# Editing a nanobody against the Clostridial protease Prp

The starting design is a nanobody modelled against a helix, a loop and a strand of the ribosomal processing cysteine protease Prp from Clostridia. All structures and binding effects described here are computed predictions rather than measurements.

Target sequence: MIWVTVVRTKDNQIRSFQVSGHAEYAESGQDIVCSAVSALTITTINALSMYTSQVFETDADEESGCITVNFTEPLNHDGELLVNSMILGLRTIENEYNDEYIHVDFREV

Starting nanobody: QLQLVESGGGLVQAGGSMRLSCAASRNVADDVMGWHRQAPGKQRELVAKILDDGIVYADSVKGRFTISRDNTKNTVYLQMNSLKVEDTAVYYCAAHDPRTLRYYWGQGTQVTVSS

This is the structural model for those sequences.
């Protein structure tokens, strides 16, 4: 099971997101979901770094396979666009597979 | 692992110039290298970053600061000209490794601009 946790304010300002876990050991459907989630996550983080002025930090734990992105400054326009695009893609995958392989969880602070 | 060591900070008069250096412990040609700063009581902010030919500057430093790098020395520079008291901050070197998605920070160097 892949867990995506998005931390946001009441005003829908995203403060952080975390991608963790692994799909259950099963057939080819899990490989497709893991690949799609990885592509979205990696591309978004690298695009934030390479193509925008957004300030953020990452914490990647090799043992757990967990990646946390913290926005130490509020998301700017480009940051919001990229992060919301990633979330749209992740929720699309969640719905396509009937919540079997990925959960996107929103938490309010 | 990547270690970043900043040097070149100190005290300078307003209108003066200063050059910061950041030595990396490995080849960083493919990393997004940058400078950030944190003034007392303020959040850390981007100053400049560089990847290949792409350079981004904060609006407050455009035309006064220049980021550059020498990949043969694994070193990134920040040339700061026409310094203002508002530029007083701790300046941090940063690297984003696109292979591991990790961010790395130096310990920072103090820049103090006196009037």
């Amino acid at each position: 099971m892949i867990w995506v946790t998005v931390v946001r304010t009441k005003d829908n300002q995203i403060r952080s997101f975390q991608v963790s876990g692994h799909a259950e050991y099963a057939e080819s459907g899990q490989d497709i979901v893991c690949s799609a989630v990885s592509a979205l996550t990696i591309t978004t983080i690298n695009a934030l770094s390479m193509y925008t002025s957004q300030v953020f930090e990452t914490d990647a734990d090799e043992e757990s396979g967990c990646i946390t992105v913290n926005f130490t400054e509020p998301l700017n326009h480009d940051g919001e666009l990229l992060v919301n695009s990633m979330i749209l893609g992740l929720r699309t995958i969640e719905n396509e597979y009937n919540d079997e392989y990925i959960h996107v969880d929103f938490r309010e602070v | 692992q990547l270690q970043l060591v900043e040097s070149g900070g100190g005290l300078v008069q307003a209108g003066g110039s200063m050059r910061l250096s950041c030595a990396a412990s490995r080849n960083v040609a493919d990393d997004v290298m940058g400078w950030h700063r944190q003034a007392p009581g303020k959040q850390r902010e981007l100053v400049a970053k560089i990847l290949d030919d792409g350079i981004v500057y904060a609006d407050s430093v455009k035309g006064r600061f220049t980021i550059s790098r020498d990949n043969t020395k694994n070193t990134v520079y920040l040339q700061m000209n026409s310094l203002k008291v508002e530029d007083t901050a701790v300046y941090y070197c940063a690297a984003h490794d696109p292979r591991t998605l990790r961010y790395y920070w130096g310990q920072g160097t103090q820049v103090t601009v006196s009037s």

Numbering runs sequentially along each chain and follows no antibody scheme. The binder's Val32 in CDR1, Lys49 and Leu51 in CDR2, and His96 and Pro98 in CDR3 gather around the target helix bearing Asn46, Ser49 and Met50. Binder residues 101 to 103 follow the target strand bearing Thr58 and Ala60. Each mutant is built on the best design so far, the incumbent, and compared with it.

## 1. Val32→Ser + Lys49→Gly

What happens when a residue in CDR1 and another in CDR2 both shrink?

Result: Predicted affinity is far lower. In the incumbent, Val32 rests against the target's Ser49 and Met50, while Lys49 hydrogen-bonds to the target backbone at Ser49 and Thr52. The mutant cannot be placed reliably. Serine offers less nonpolar surface and glycine has no side chain, so either loss could matter.

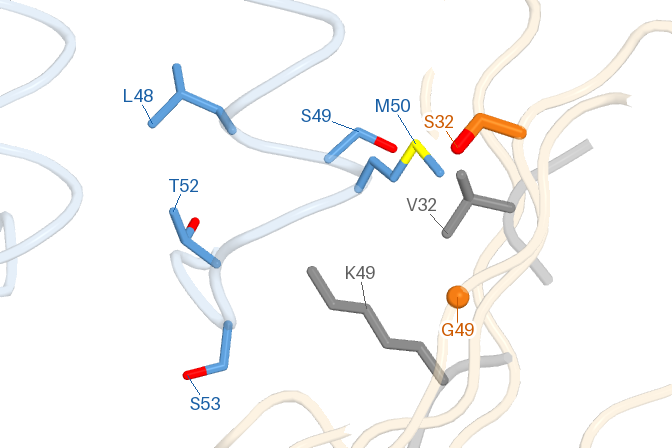
Val32→Ser + Lys49→Gly, with old side chains in gray, new ones in orange, and target residues including Ser49, Met50 and Thr52 in blue. Here and below, any dashes link polar atoms that lie close in one sampled model; only those that persist from model to model count as bonds in the text.

## 2. Pro98→Asn + Arg102→Val

How does CDR3 respond to trading a rigid ring for an amide, and a charge for a small hydrophobic group?

Result: The modelled interface deteriorates sharply. Pro98 originally touches the target's Met50 and bonds through its backbone to Asn46, while Arg102 bonds to the backbone of target Ala60. No dependable pose emerges for the mutant. Losing proline may loosen the loop, but the edits are not separated here.

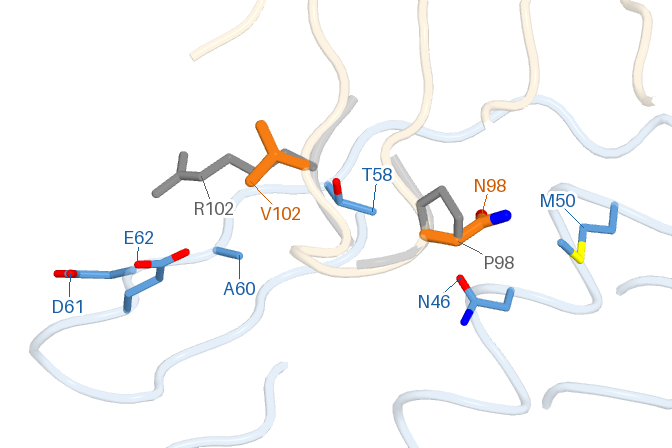
Pro98→Asn + Arg102→Val near the target's Asn46, Met50 and Ala60.

## 3. Lys49→His + Pro98→Asn

Does the same asparagine behave differently when paired with histidine in CDR2?

Result: This pair is also predicted to be very harmful. Its placement is too uncertain to show what replaces the bonds to the target's Asn46, Ser49 and Thr52. Histidine is shorter than lysine and may fall short of the target backbone, though Asn98 could equally be responsible.

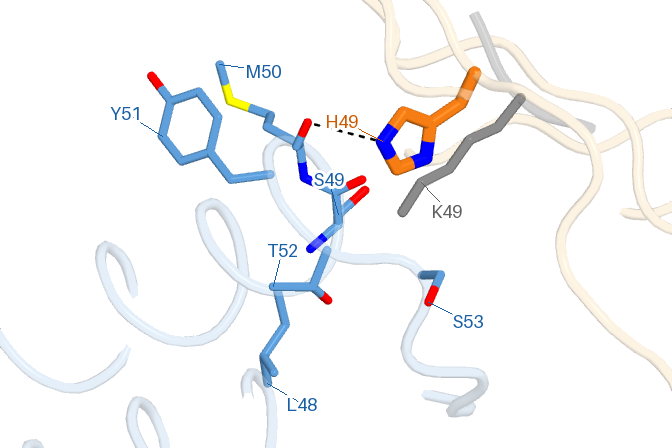
Lys49→His beside the target's Ser49, Met50 and Thr52.

## 4. Leu51→Asp

What does a negative charge do in place of a CDR2 leucine?

Result: Predicted affinity is about the same, and the starting design stays. Leu51 leans on the target's Met50, whereas Asp51 only grazes it. This particular hydrophobic contact therefore seems to contribute little.

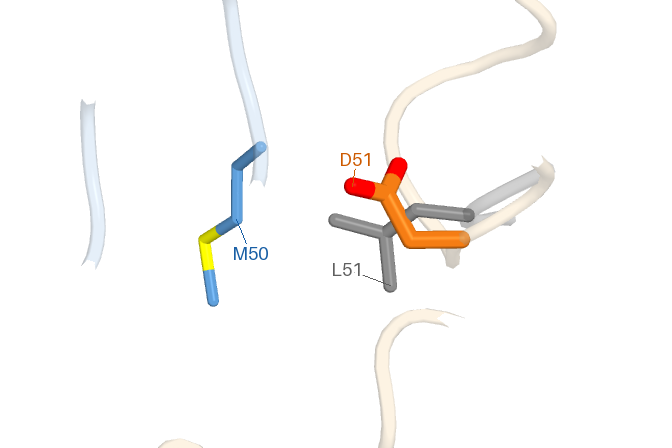
Leu51→Asp next to the target's Met50.

## 5. Val32→Thr + Leu51→Val

What if CDR1 gains a hydroxyl while that leucine is shortened?

Result: The edits are predicted to be harmless, but bring no gain and are not kept. Thr32 replaces valine's packing on the target's Ser49 and Met50 with a hydrogen bond to Ser49. Val51 still meets Met50, and framework Leu46 picks up target Val55. The new contacts may offset the lost packing.

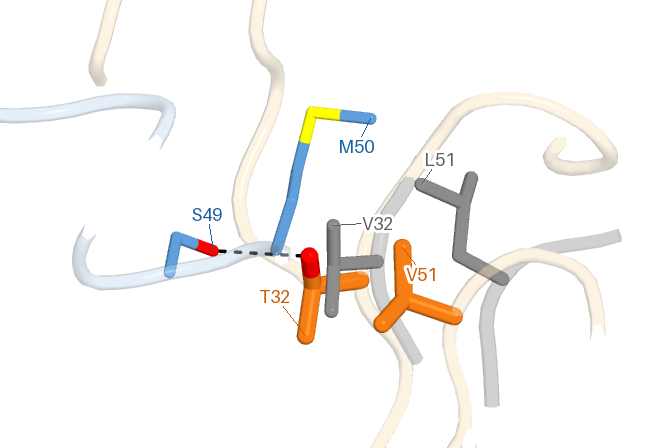
Val32→Thr + Leu51→Val with the target's Ser49 and Met50.

## 6. Thr100→Ile

Does a larger, more hydrophobic residue suit this CDR3 position?

Result: Predicted affinity is lower. Thr100 hardly reaches the target's Ala60, and the mutant has no trustworthy pose. So faint a contact does not explain the loss, which might instead involve the shape of the loop.

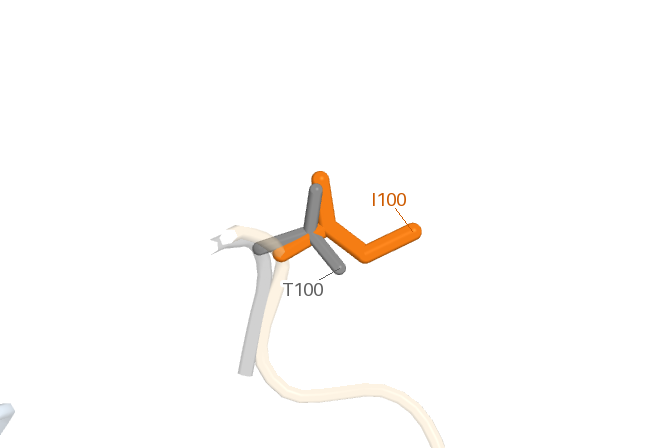
Thr100→Ile, with no target residue close enough to be drawn.

## 7. Thr100→Ile + Tyr103→Ile

What follows when a second CDR3 isoleucine joins the first?

Result: The modelled interface deteriorates severely. In the incumbent, Tyr103 lies against the target's Phe56 and forms a backbone hydrogen bond to Thr58. Neither isoleucine can be located with confidence. Since Ile100 alone costs less, replacing the tyrosine probably adds to the damage.

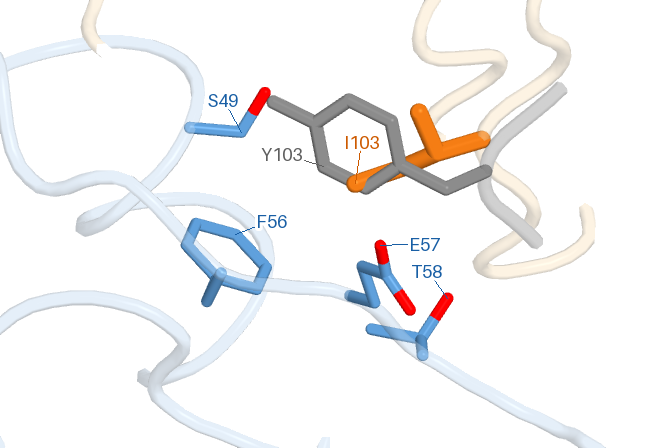
Tyr103→Ile near the target's Phe56, Glu57 and Thr58.

## 8. Arg102→Lys

Does it matter which positive residue occupies this CDR3 position?

Result: The swap is predicted to be harmless, and the incumbent remains. Lys102 keeps arginine's packing against target Ala60 but loses the hydrogen bond to its backbone, suggesting that this bond is dispensable.

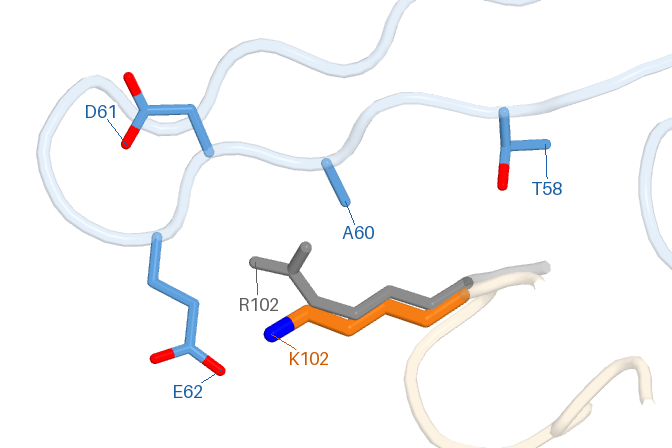
Arg102→Lys beside the target's Thr58, Ala60, Asp61 and Glu62.

## 9. Lys49→His + His96→Asn

How do polar replacements in CDR2 and early CDR3 fare together?

Result: Predicted affinity is much lower. His96 originally hydrogen-bonds to the target's Asn46 and touches Ser49, whose backbone also engages binder Lys49. The mutant finds no reliable placement. Every mutant replacing Lys49 has now fared badly, which hints that its long, charged side chain matters, although it is never edited alone.

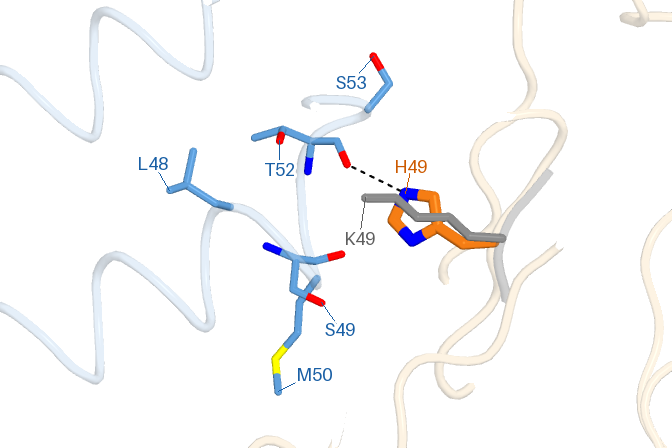
Lys49→His with the target's Leu48, Ser49 and Thr52.

## 10. Leu101→Val + Arg102→Gly

What comes of trimming two neighbours in CDR3?

Result: Predicted affinity is essentially unchanged, so neither edit is kept. Like leucine, Val101 nestles against the target's Ile42 and Ile45 and bonds through its backbone to Thr58, and it also reaches Ile67. Gly102 gives up the Ala60 contacts and merely brushes Thr58, while framework Gln43 and Arg44 gain contact with target Glu73. The arginine at 102 appears expendable in this setting.

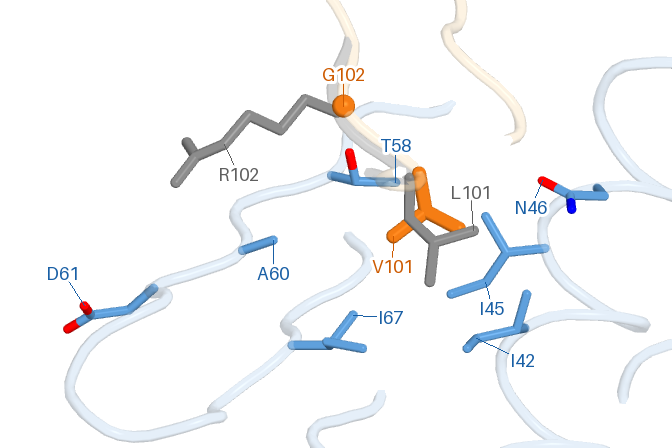
Leu101→Val + Arg102→Gly among the target's Ile42, Ile45, Thr58, Ala60 and Ile67.

## 11. Gly54→Glu + Tyr103→Gln

What if CDR2 gains an acid while CDR3 exchanges an aromatic ring for an amide?

Result: The modelled interface improves, and this mutant becomes the incumbent. Where Tyr103 lay against target Phe56 and bonded to Thr58, Gln103 hydrogen-bonds to the backbone of both. Glu54 just reaches target Tyr51, where glycine had no lasting contact, and binder Lys49 adds packing on target Ser49. Glutamine's flexible amide plausibly suits exposed backbone, but the gain belongs to the pair.

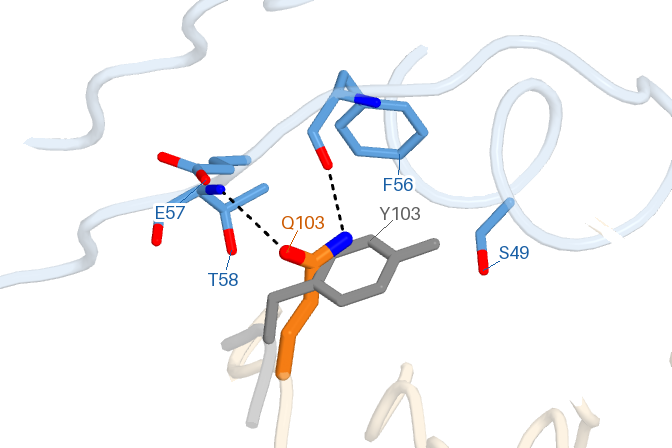
Tyr103→Gln alongside the target's Phe56, Glu57 and Thr58.

## 12. His96→Gly + Pro98→Leu

How does the new incumbent respond to losing two rings from CDR3?

Result: The pair is predicted to be helpful and is carried forward. Both old residues hydrogen-bond to target Asn46. Now Leu98 packs against it, and Gly96 only skims Ser49.

The framework contacts shift too. Binder His36 and Arg44 engage target Ser53, and Leu46 moves from Ser53 to Tyr51. Meanwhile Lys49 loses its packing on target Ser49 and its bond to Thr52. A more flexible CDR3 may let the nanobody settle in a way that outweighs the lost bonds.

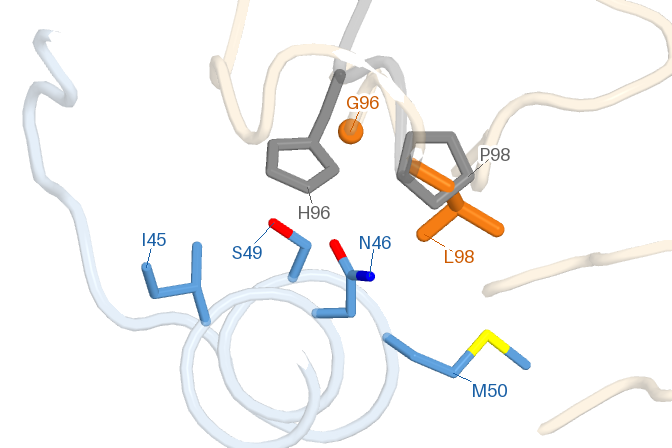
His96→Gly + Pro98→Leu by the target's Asn46, Ser49 and Met50.

## 13. Ala29→Val + Leu101→Ile

What do two conservative hydrophobic edits, in CDR1 and CDR3, achieve?

Result: They are predicted to be very harmful. Position 29 makes no steady target contact before or after. Ile101 retains the target's Ile45, Ile67 and Thr58 but loses Ile42. Elsewhere, binder Leu46 leaves target Tyr51 and Thr52, and Glu54 leaves Met50, although Leu98 gains it. Isoleucine may fit poorly, but branching near the backbone is not a sufficient explanation, because Val101 was tolerated earlier.

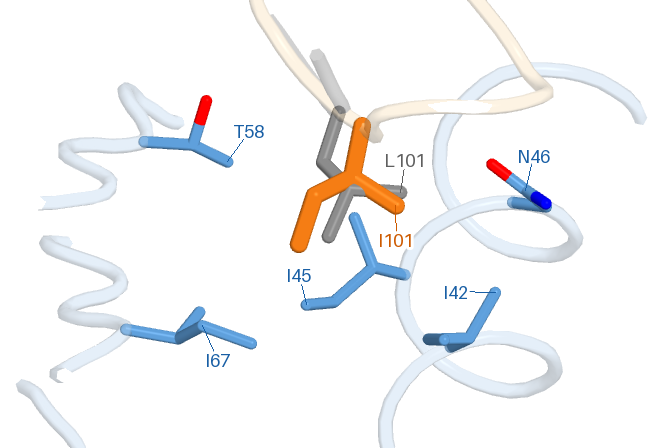
Leu101→Ile with the target's Ile42, Ile45 and Ile67.

## 14. Val56→Leu

What does one extra carbon do at this CDR2 position?

Result: Predicted affinity drops steeply. Val56 sits against the target's Tyr51, whereas Leu56 holds no stable contact. Binder Leu46 again loses target Tyr51 and Thr52, and Glu54 loses Met50, even as Lys49 recovers its bond to Thr52. Valine's compact shape seems to help seat this whole patch.

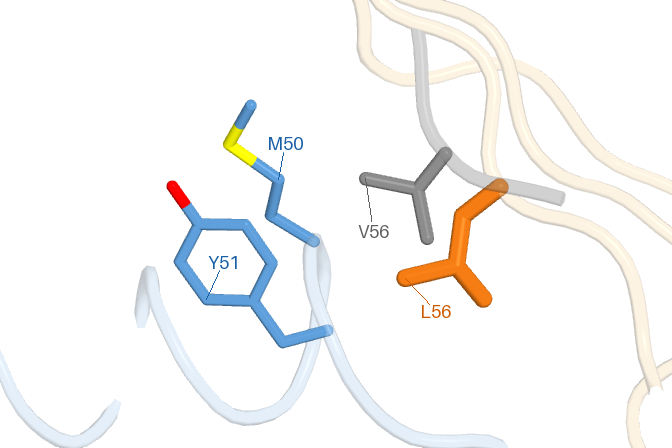
Val56→Leu near the target's Met50 and Tyr51.

## 15. Val32→Ile

And what does one extra carbon do in CDR1?

Result: Predicted affinity is higher, and Ile32 joins the incumbent. By this stage Val32 packs only against the target's Met50, while isoleucine spans both Ser49 and Met50. The longer side chain probably fills spare room beside the helix, and as the only edit it earns the credit.

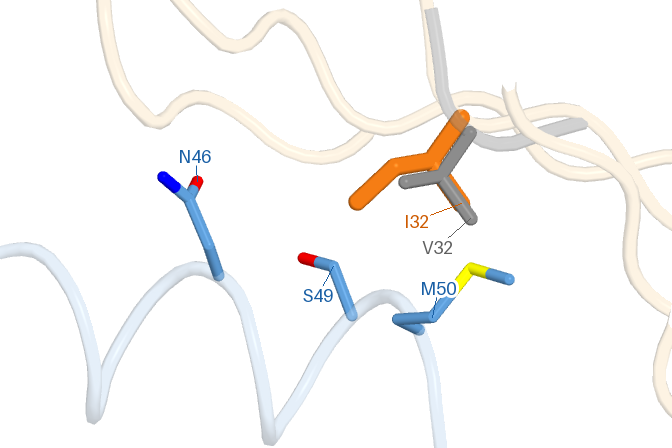
Val32→Ile beside the target's Asn46, Ser49 and Met50.

## 16. Thr100→Ser + Leu101→Arg

How does CDR3 take a smaller polar residue followed by a long, charged one?

Result: The modelled interface deteriorates. Position 100 stays at the fringe, and Arg101 keeps leucine's contacts with the target's Ile42, Ile45, Ile67 and Thr58. The contacts alone do not explain the decline, though placing a charge among isoleucines is likely to be costly.

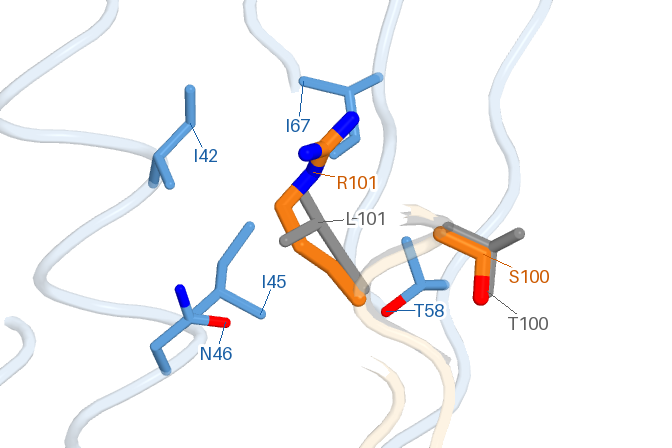
Thr100→Ser + Leu101→Arg near the target's Ile42, Ile45, Thr58 and Ile67.

## 17. Leu101→Ile + Gln103→Leu

What happens when isoleucine at 101 is paired with a nonpolar residue at 103?

Result: Predicted affinity is far lower. Ile101 again misses target Ile42. Leu103 still touches target Phe56 but cannot make glutamine's hydrogen bonds to the backbone of Gln54 and Phe56. Binder His36 and Arg44 release target Ser53, and Leu46 slips from Tyr51 back to Ser53. New contacts from binder Gln43 to target Glu73 and from Leu98 to Asn46 apparently do not compensate.

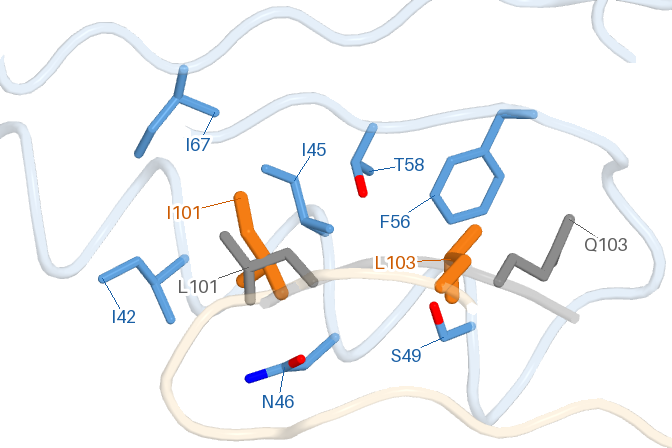
Leu101→Ile + Gln103→Leu with the target's Ile42, Ile45, Phe56 and Thr58.

## The final design and what Prp wants from a binder

The best design is mutant 15, which carries Val32→Ile + Gly54→Glu + His96→Gly + Pro98→Leu + Tyr103→Gln. Its predicted affinity is far higher than that of the start, and its interface is modelled with moderate confidence.

Final nanobody: QLQLVESGGGLVQAGGSMRLSCAASRNVADDIMGWHRQAPGKQRELVAKILDDEIVYADSVKGRFTISRDNTKNTVYLQMNSLKVEDTAVYYCAAGDLRTLRQYWGQGTQVTVSS

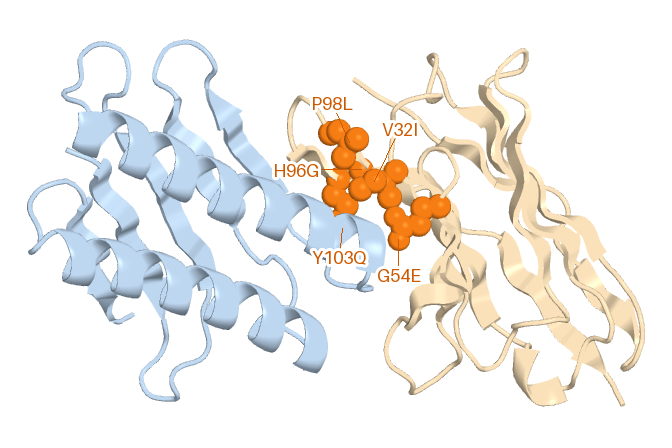
The whole final complex, with the target in pale blue, the binder in pale orange, and side chains that differ from the start as orange spheres.

The predictions favor a nonpolar residue at binder position 101 that reaches the target's Ile42 as well as Ile45 and Ile67, as leucine and valine do. At 103 they favor glutamine bonding to the target backbone, introduced together with Glu54, which ends up against the target's Met50 and Tyr51. Along the helix they favor Ile32 covering Ser49 and Met50, Lys49 reaching the backbone, and Gly96 paired with Leu98. A compact Val56 suits target Tyr51, with the framework resting on the same target loop.

Binder positions 51 and 102 appear tolerant. The clearest edits to avoid are Val56→Leu and Thr100→Ile, each predicted to be harmful alone. Paired edits also argue against replacing Lys49, and against asparagine at 98, isoleucine or arginine at 101, and isoleucine or leucine at 103. Overall, the predictions favor closely fitted nonpolar side chains on Prp's hydrophobic patches and long polar ones where its backbone is exposed.